User: The target is the molybdopterin synthase sulfur carrier subunit: MKVTVLLFAALREAAGTSELELELADGTTISGLISRLERDHPGLAAHLPHAKPAVNRRLVDGATILHDGDEVAFLPPVGGG

The starting binder is this 89-residue minibinder: ESEVFDIIIDMLERIERLIREAGDDEEIVELYKELRRMANILLRIAENNDDDDNEAIRVMIRVLIREIAKLYRKLIRRRRRRRRRRRRQ

Co-folded model of the target and the binder:
Amino acid sequence: MKVTVLLFAALREAAGTSELELELADGTTISGLISRLERDHPGLAAHLPHAKPAVNRRLVDGATILHDGDEVAFLPPVGGG
Amino acid sequence: ESEVFDIIIDMLERIERLIREAGDDEEIVELYKELRRMANILLRIAENNDDDDNEAIRVMIRVLIREIAKLYRKLIRRRRRRRRRRRRQ
Repeated sequence: MKVTVLLFAALREAAGTSELELELADGTTISGLISRLERDHPGLAAHLPHAKPAVNRRLVDGATILHDGDEVAFLPPVGGG
Repeated sequence: ESEVFDIIIDMLERIERLIREAGDDEEIVELYKELRRMANILLRIAENNDDDDNEAIRVMIRVLIREIAKLYRKLIRRRRRRRRRRRRQ
């Protein structure tokens, strides 16, 4: 399946791009996507743990399953909670 | 409540005007498009979420405003450089 990943601010700077298109195994979760992004772009490892994921403009968690055509945005870090 | 998004829209409109006045710079136009996309995403997230996520949304809005301010400062610096070059004409 294909997903579009949107990167902003420090994530964009660390990855060198604001947008990635990735092909993932069916059933891949947000957590799985994060692991793939950190492997492909080691500079993201310092930032992704603090970023908040959104799928199709809804905040989600790491267990959320991705589907073909999903738009995944990693938004700037959230303060304590 | 919606006042923060009104401020964000106003800031983006001011940036758009500066881009039109200064002529297009590919780097600046790309950054503007990114920030407009981020603003649209955050607005939609705010519309879809209950109060439980308000702190997270507020932090994300602060980062958005900071990034918009950074773009504005970059535009002003480039505008000052162009004004110095025009003085020699």

What is the site like?

Expert: It spans the target's strand residues L6, A73 and L75, loops bearing F8 and R57 to L59, helical R12, and the P76 to G80 tail. All structures and binding outcomes here are computed predictions, not measurements. The starting binder, our first baseline, has no reliable placement on the target.

User: Is R37D+V59I a downgrade from the baseline?

Expert: Yes, a predicted downgrade. The edits reverse a charge on binder helix 2 and enlarge a helix 3 side chain. Neither design docks convincingly, so contacts cannot explain it.

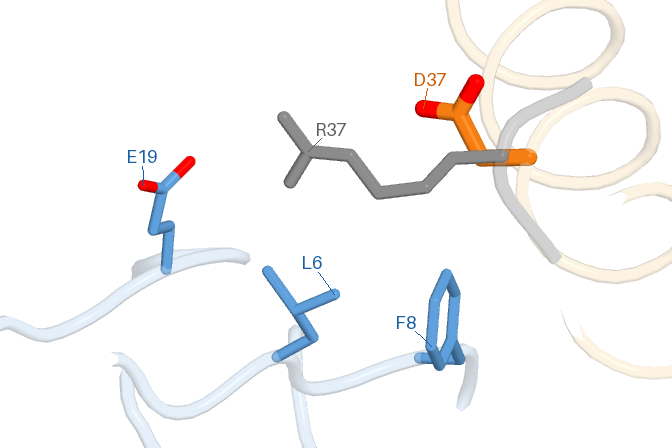
R37D near target L6, F8 and E19, with the old side chain gray, the new one orange and target residues blue. Dashes in these pictures mark polar contacts in a single prediction; only those that persist from model to model count as bonds in the text.

User: Could M38I+M60Y weaken the interaction?

Expert: Yes, it likely does. Flexible methionines on helices 2 and 3 become branched and aromatic, but the placement remains uncertain and the cause unclear.

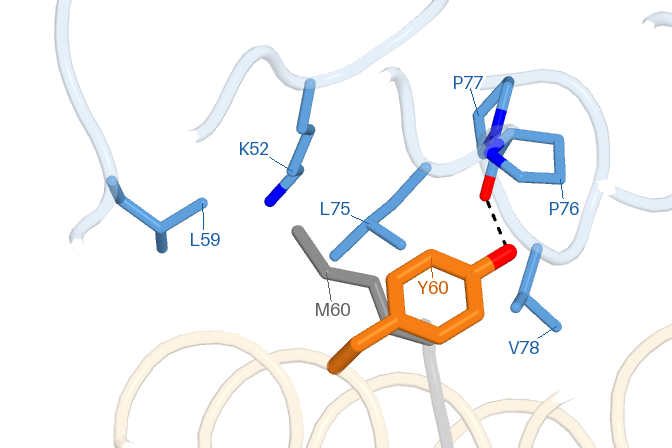
M60Y near target K52, L59, L75 and P77.

User: Before I order E34D+N49S, does it hurt binding?

Expert: No, it is predicted to help, and it becomes the baseline. A defined complex appears, with helix 2's shorter acid, D34, lying against target R12 and hydrogen-bonding to target S18. Loop residue S49 makes no lasting contact, though either edit could contribute.

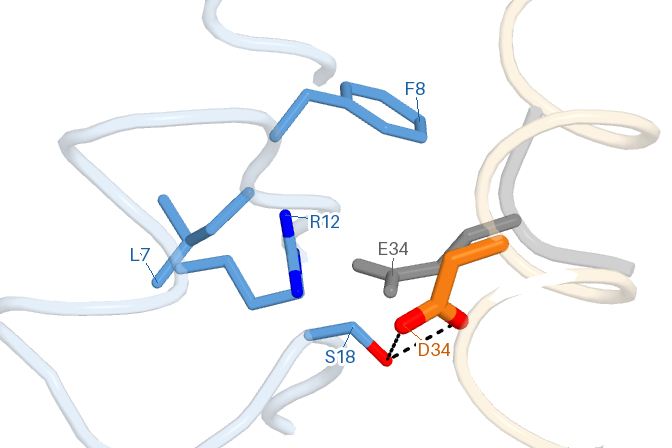
E34D near target L7, F8, R12 and S18.

User: Is complex formation favoured or disfavoured by R17E+I45V?

Expert: Neither, in the prediction, so the baseline stays. Helix 1's position 17 is off the interface either way. On helix 2, valine keeps isoleucine's contacts with target R57 and L59, suggesting the extra carbon is dispensable.

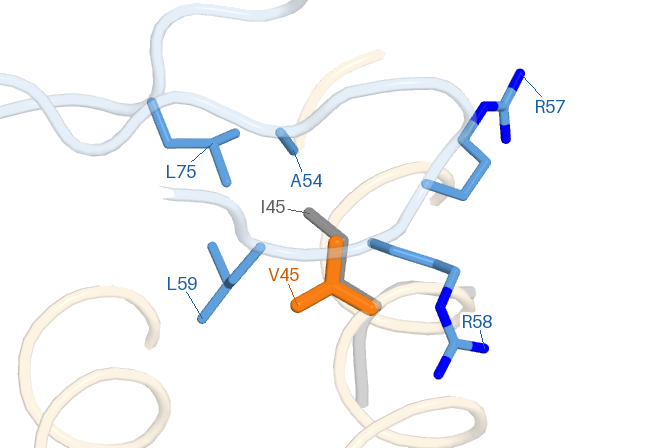
I45V near target A54, R57, R58 and L59.

User: Should D53S+E67D count as a downgrade?

Expert: Yes, a predicted one, and the docking becomes uncertain. Binder loop residue D53 rests on target L59 in the baseline, while helix 3's E67 has no stable partner. Which shortening matters is unresolved.

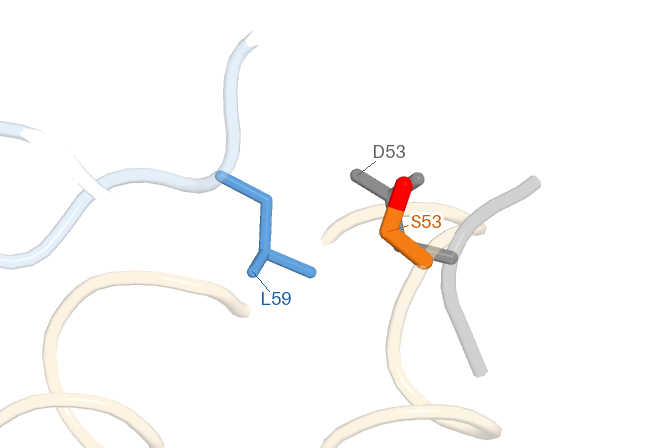
D53S beside target L59.

User: Might M38H+I57F weaken binding?

Expert: Yes, the model expects much weaker binding, with no dependable placement. Binder M38 sits against target F8 and L75, a greasy surface that may not suit polar histidine. Helix 3's I57 only grazes target L59, but a ring there could also interfere.

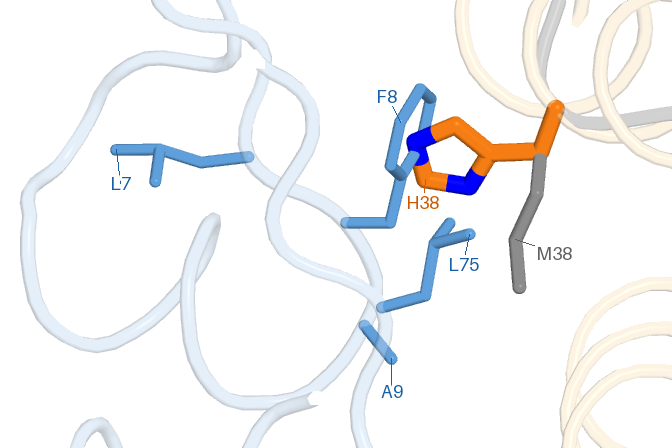
M38H overlaid on the baseline complex, near target F8 and L75.

User: Before I45V+V59W goes on the order sheet, does binding suffer?

Expert: Yes, it is predicted to, and the defined fit disappears. I45V is tolerated alongside R17E, so suspicion falls on V59W. Binder V59 nestles against target P77 and V78, where tryptophan may be too bulky.

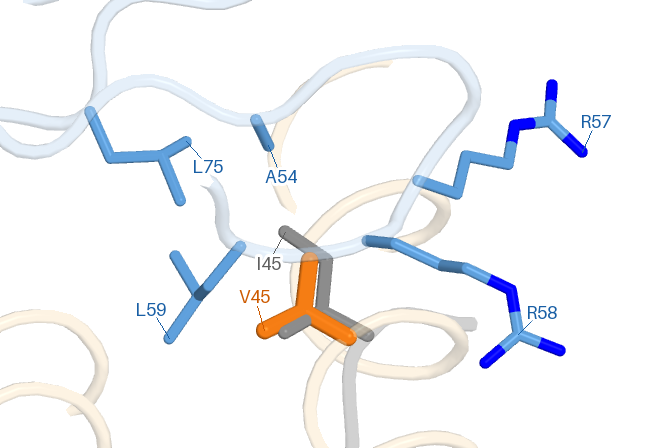
I45V near target R57, R58, L59 and L75.

User: Does N40E+I41E favour or disfavour the complex?

Expert: It disfavours it in the model, leaving the placement unsettled. On helix 2, N40 just brushes target R57, whereas I41 contacts target F8, R57 and A73. Putting a charge in that largely hydrophobic spot is the likelier problem.

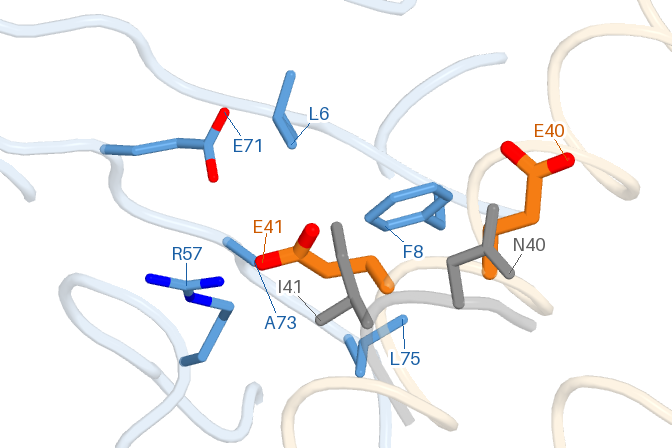
N40E and I41E near target L6, F8, R57 and A73.

User: Is I41L+I45E a step down from the baseline?

Expert: Yes, a large predicted step down, with no trustworthy docking. Leucine reshapes the side chain facing target F8 and A73. Glutamate could pair with target R57, but also brings charge against target L59. Either change could be responsible.

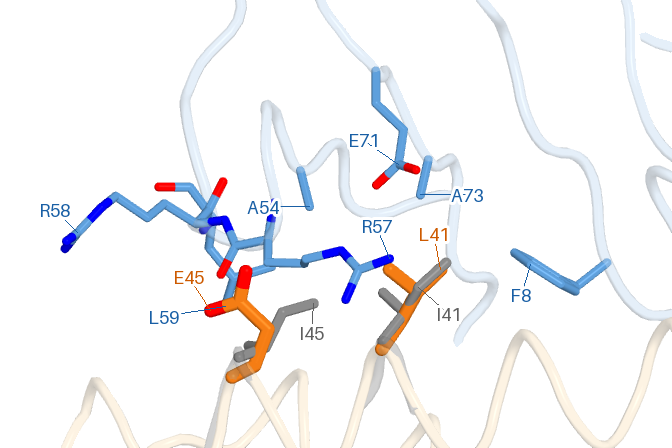
I41L and I45E overlaid on the baseline complex, near target F8, R57, L59 and A73.

User: Could D53L+R62Y weaken the interaction?

Expert: Yes, it likely does, and the placement turns doubtful. Binder D53 touches target L59, and helix 3's R62 skims target V78. More hydrophobic replacements look suitable for those partners, so the contacts don't explain the loss.

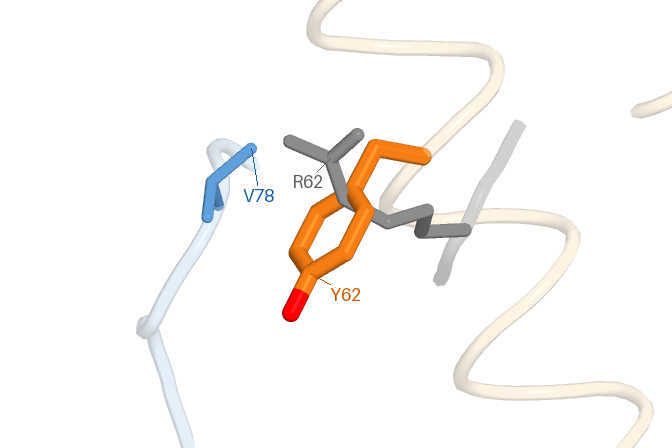
R62Y beside target V78.

User: Before I order N40Q+E67A, would it hurt binding?

Expert: Yes, predicted binding suffers and the docking loses definition. Binder N40 has only a marginal contact with target R57 and E67 has nothing lasting, so the interface offers no clear reason.

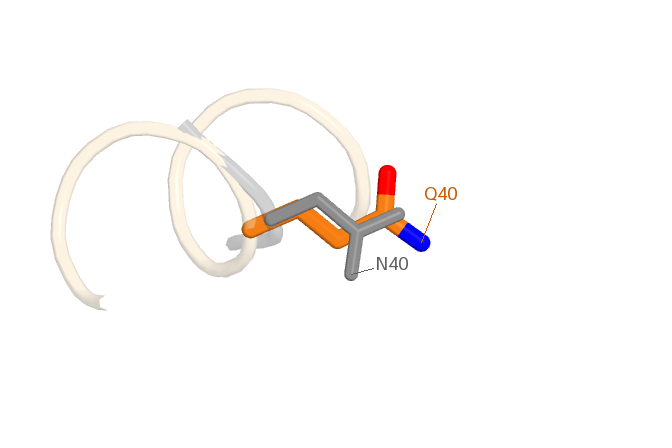
N40Q, with no target residue close enough to draw.

User: Is complex formation favoured or disfavoured by M38Y+E67A?

Expert: Favoured, by prediction, making this the baseline. Y38 keeps methionine's contacts with target F8 and L75, reaches target P76 and V78, and hydrogen-bonds to the P76 backbone. Tyrosine seems to supply both a hydrophobic ring and a polar anchor. A67 now meets target V78, so credit may be shared.

Nearby, binder D34 and R37 gain hydrogen bonds to the backbones of target A9 and L7, respectively, while R37 loses its salt bridge to target E19.

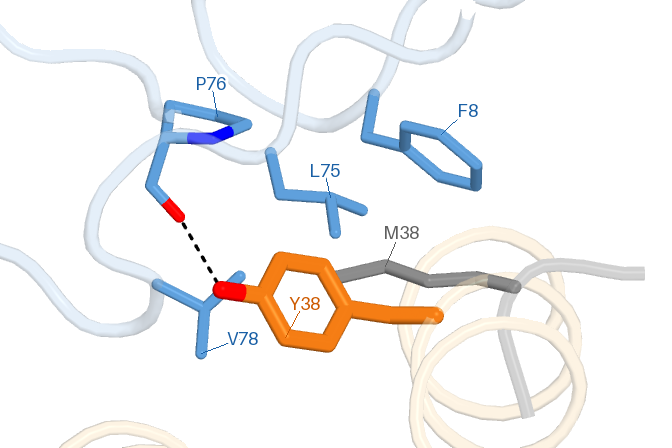
M38Y with target F8, L75, P76 and V78.

User: Would E30K+D34P be a downgrade?

Expert: Yes, a severe predicted downgrade, without a credible placement. Binder D34 forms a salt bridge with target R12 and a hydrogen bond to target A9. Proline can make neither and may distort helix 2. E30 lightly touches target R12, which lysine could repel.

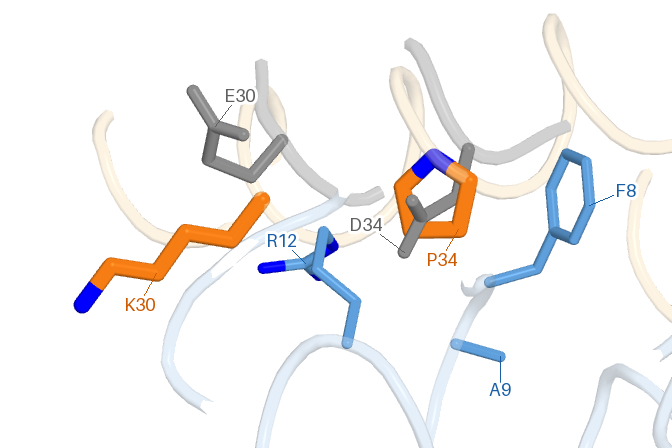
E30K and D34P overlaid on the baseline complex, near target F8, A9 and R12.

User: Could D53E+V63S weaken binding?

Expert: Unlikely; it should strengthen it, and it becomes the baseline. Binder position 53 lets go of target L59. On helix 3, V63's packing against target V78 gives way to serine's light touch on target V78 and G79. Contacts thin out, so they don't account for the gain.

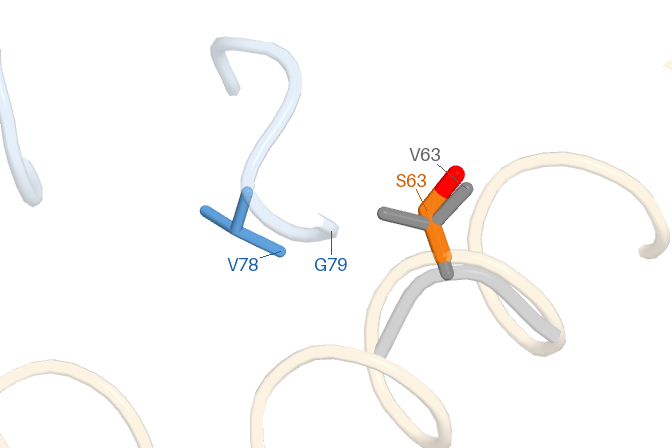
V63S beside target V78 and G79.

User: Before I45T+M60L goes on the order sheet, does it hurt binding?

Expert: No, it is expected to help, and both edits carry forward. T45 keeps target R57 and L59 and trades target A54 for R58; a small, branched, uncharged residue plausibly suits this partly polar loop. L60 keeps target K52 and L75 and trades target L59 for P77. Binder S63 also gains a hydrogen bond to the target V78 backbone. Neither edit's share is isolated.

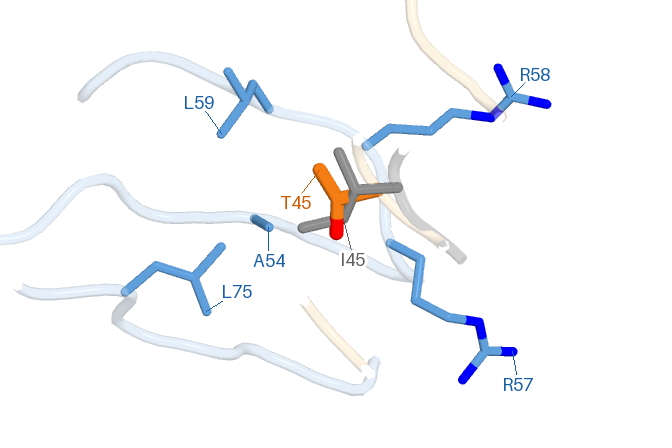
I45T near target A54, R57, R58 and L59.

User: Is the complex favoured or disfavoured by I41F+K70Y?

Expert: Strongly disfavoured, in the prediction. F41 retains isoleucine's contacts with target L6, F8 and L75 and adds target R57 and A73. However, binder T45 loses target R58 and binder L60 loses target K52, so the ring may nudge its neighbours away. Helix 3's position 70 also loses a faint contact with target G80.

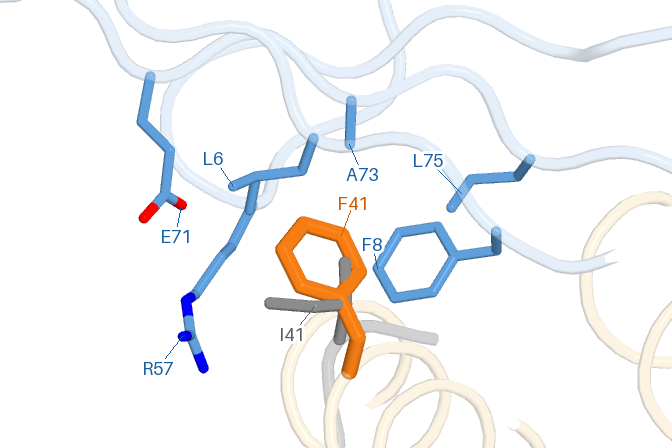
I41F among target L6, F8, R57, A73 and L75.

User: Should D6R+I41F be considered a downgrade?

Expert: Yes, a predicted downgrade. Binder position 6, on helix 1, stays off the interface. F41 again reaches target R57 and A73 while the same T45 and L60 contacts vanish, pointing toward the phenylalanine.

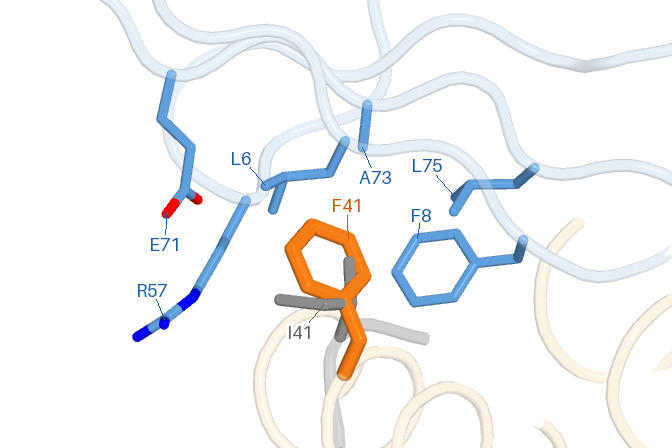
I41F with target L6, F8, A73 and L75.

User: Might I41G+R44E weaken the interaction?

Expert: Yes, it is expected to weaken it greatly, with no reliable docking. Glycine removes the side chain covering target L6, F8 and L75 and may loosen helix 2. Binder R44's packing against target R57 is changed too, so the causes are entangled.

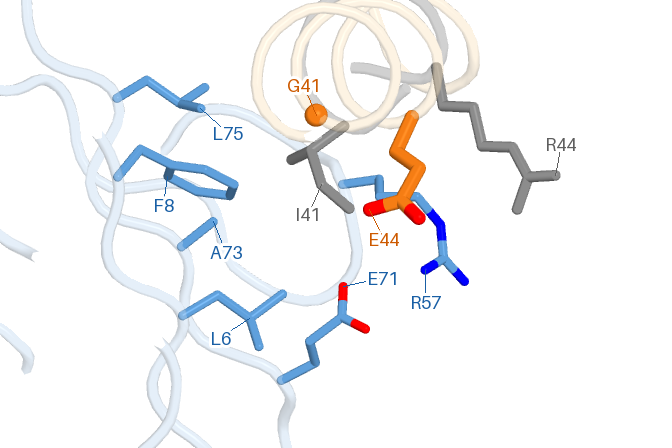
I41G and R44E overlaid on the baseline complex, near target L6, F8, R57 and L75.

User: Before I order R17E+I41F, does it hurt binding?

Expert: Yes, predicted binding suffers. E17 stays clear of the target. Binder E53 and S63 pick up packing on target L59 and V78, but F41 once more coincides with T45 and L60 losing partners. That recurring pattern suggests the ring is too large here, despite touching more residues.

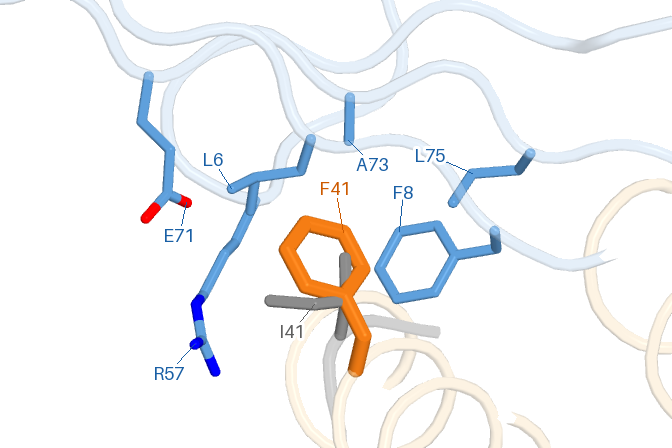
I41F near target F8, R57, E71 and A73.

User: Which design is best overall?

Expert: The one carrying E34D+M38Y+I45T+N49S+D53E+M60L+V63S+E67A, which has a confidently modelled interface and is predicted to bind far better than the start: ESEVFDIIIDMLERIERLIREAGDDEEIVELYKDLRRYANILLRTAENSDDDENEAIRVLIRSLIRAIAKLYRKLIRRRRRRRRRRRRQ

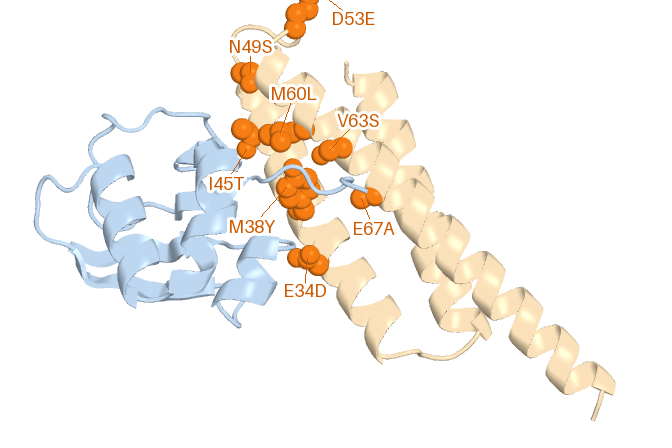
The final complex, target pale blue and binder pale orange, with side chains that differ from the start as orange spheres.

User: What does this target want from a binder?

Expert: The predictions favour a hydrophobic centre with polar anchors. On binder helix 2, they favour isoleucine at 41 against target L6, F8 and L75, tyrosine at 38 reaching the target P76 backbone, and aspartate at 34 pairing with target R12. A branched, uncharged residue such as threonine suits 45, beside target R57 to L59. Binder R37 and N48 add hydrogen bonds to the target backbone.

On helix 3, they favour leucine at 60 against target L75 and P77, with small residues along the target's tail: hydrogen-bonding serine at 63 and alanine at 67.

They argue against phenylalanine at 41 and, more tentatively because edits come in pairs, glycine or leucine at 41, acids at 41 or 45, proline at 34, histidine at 38 and tryptophan at 59.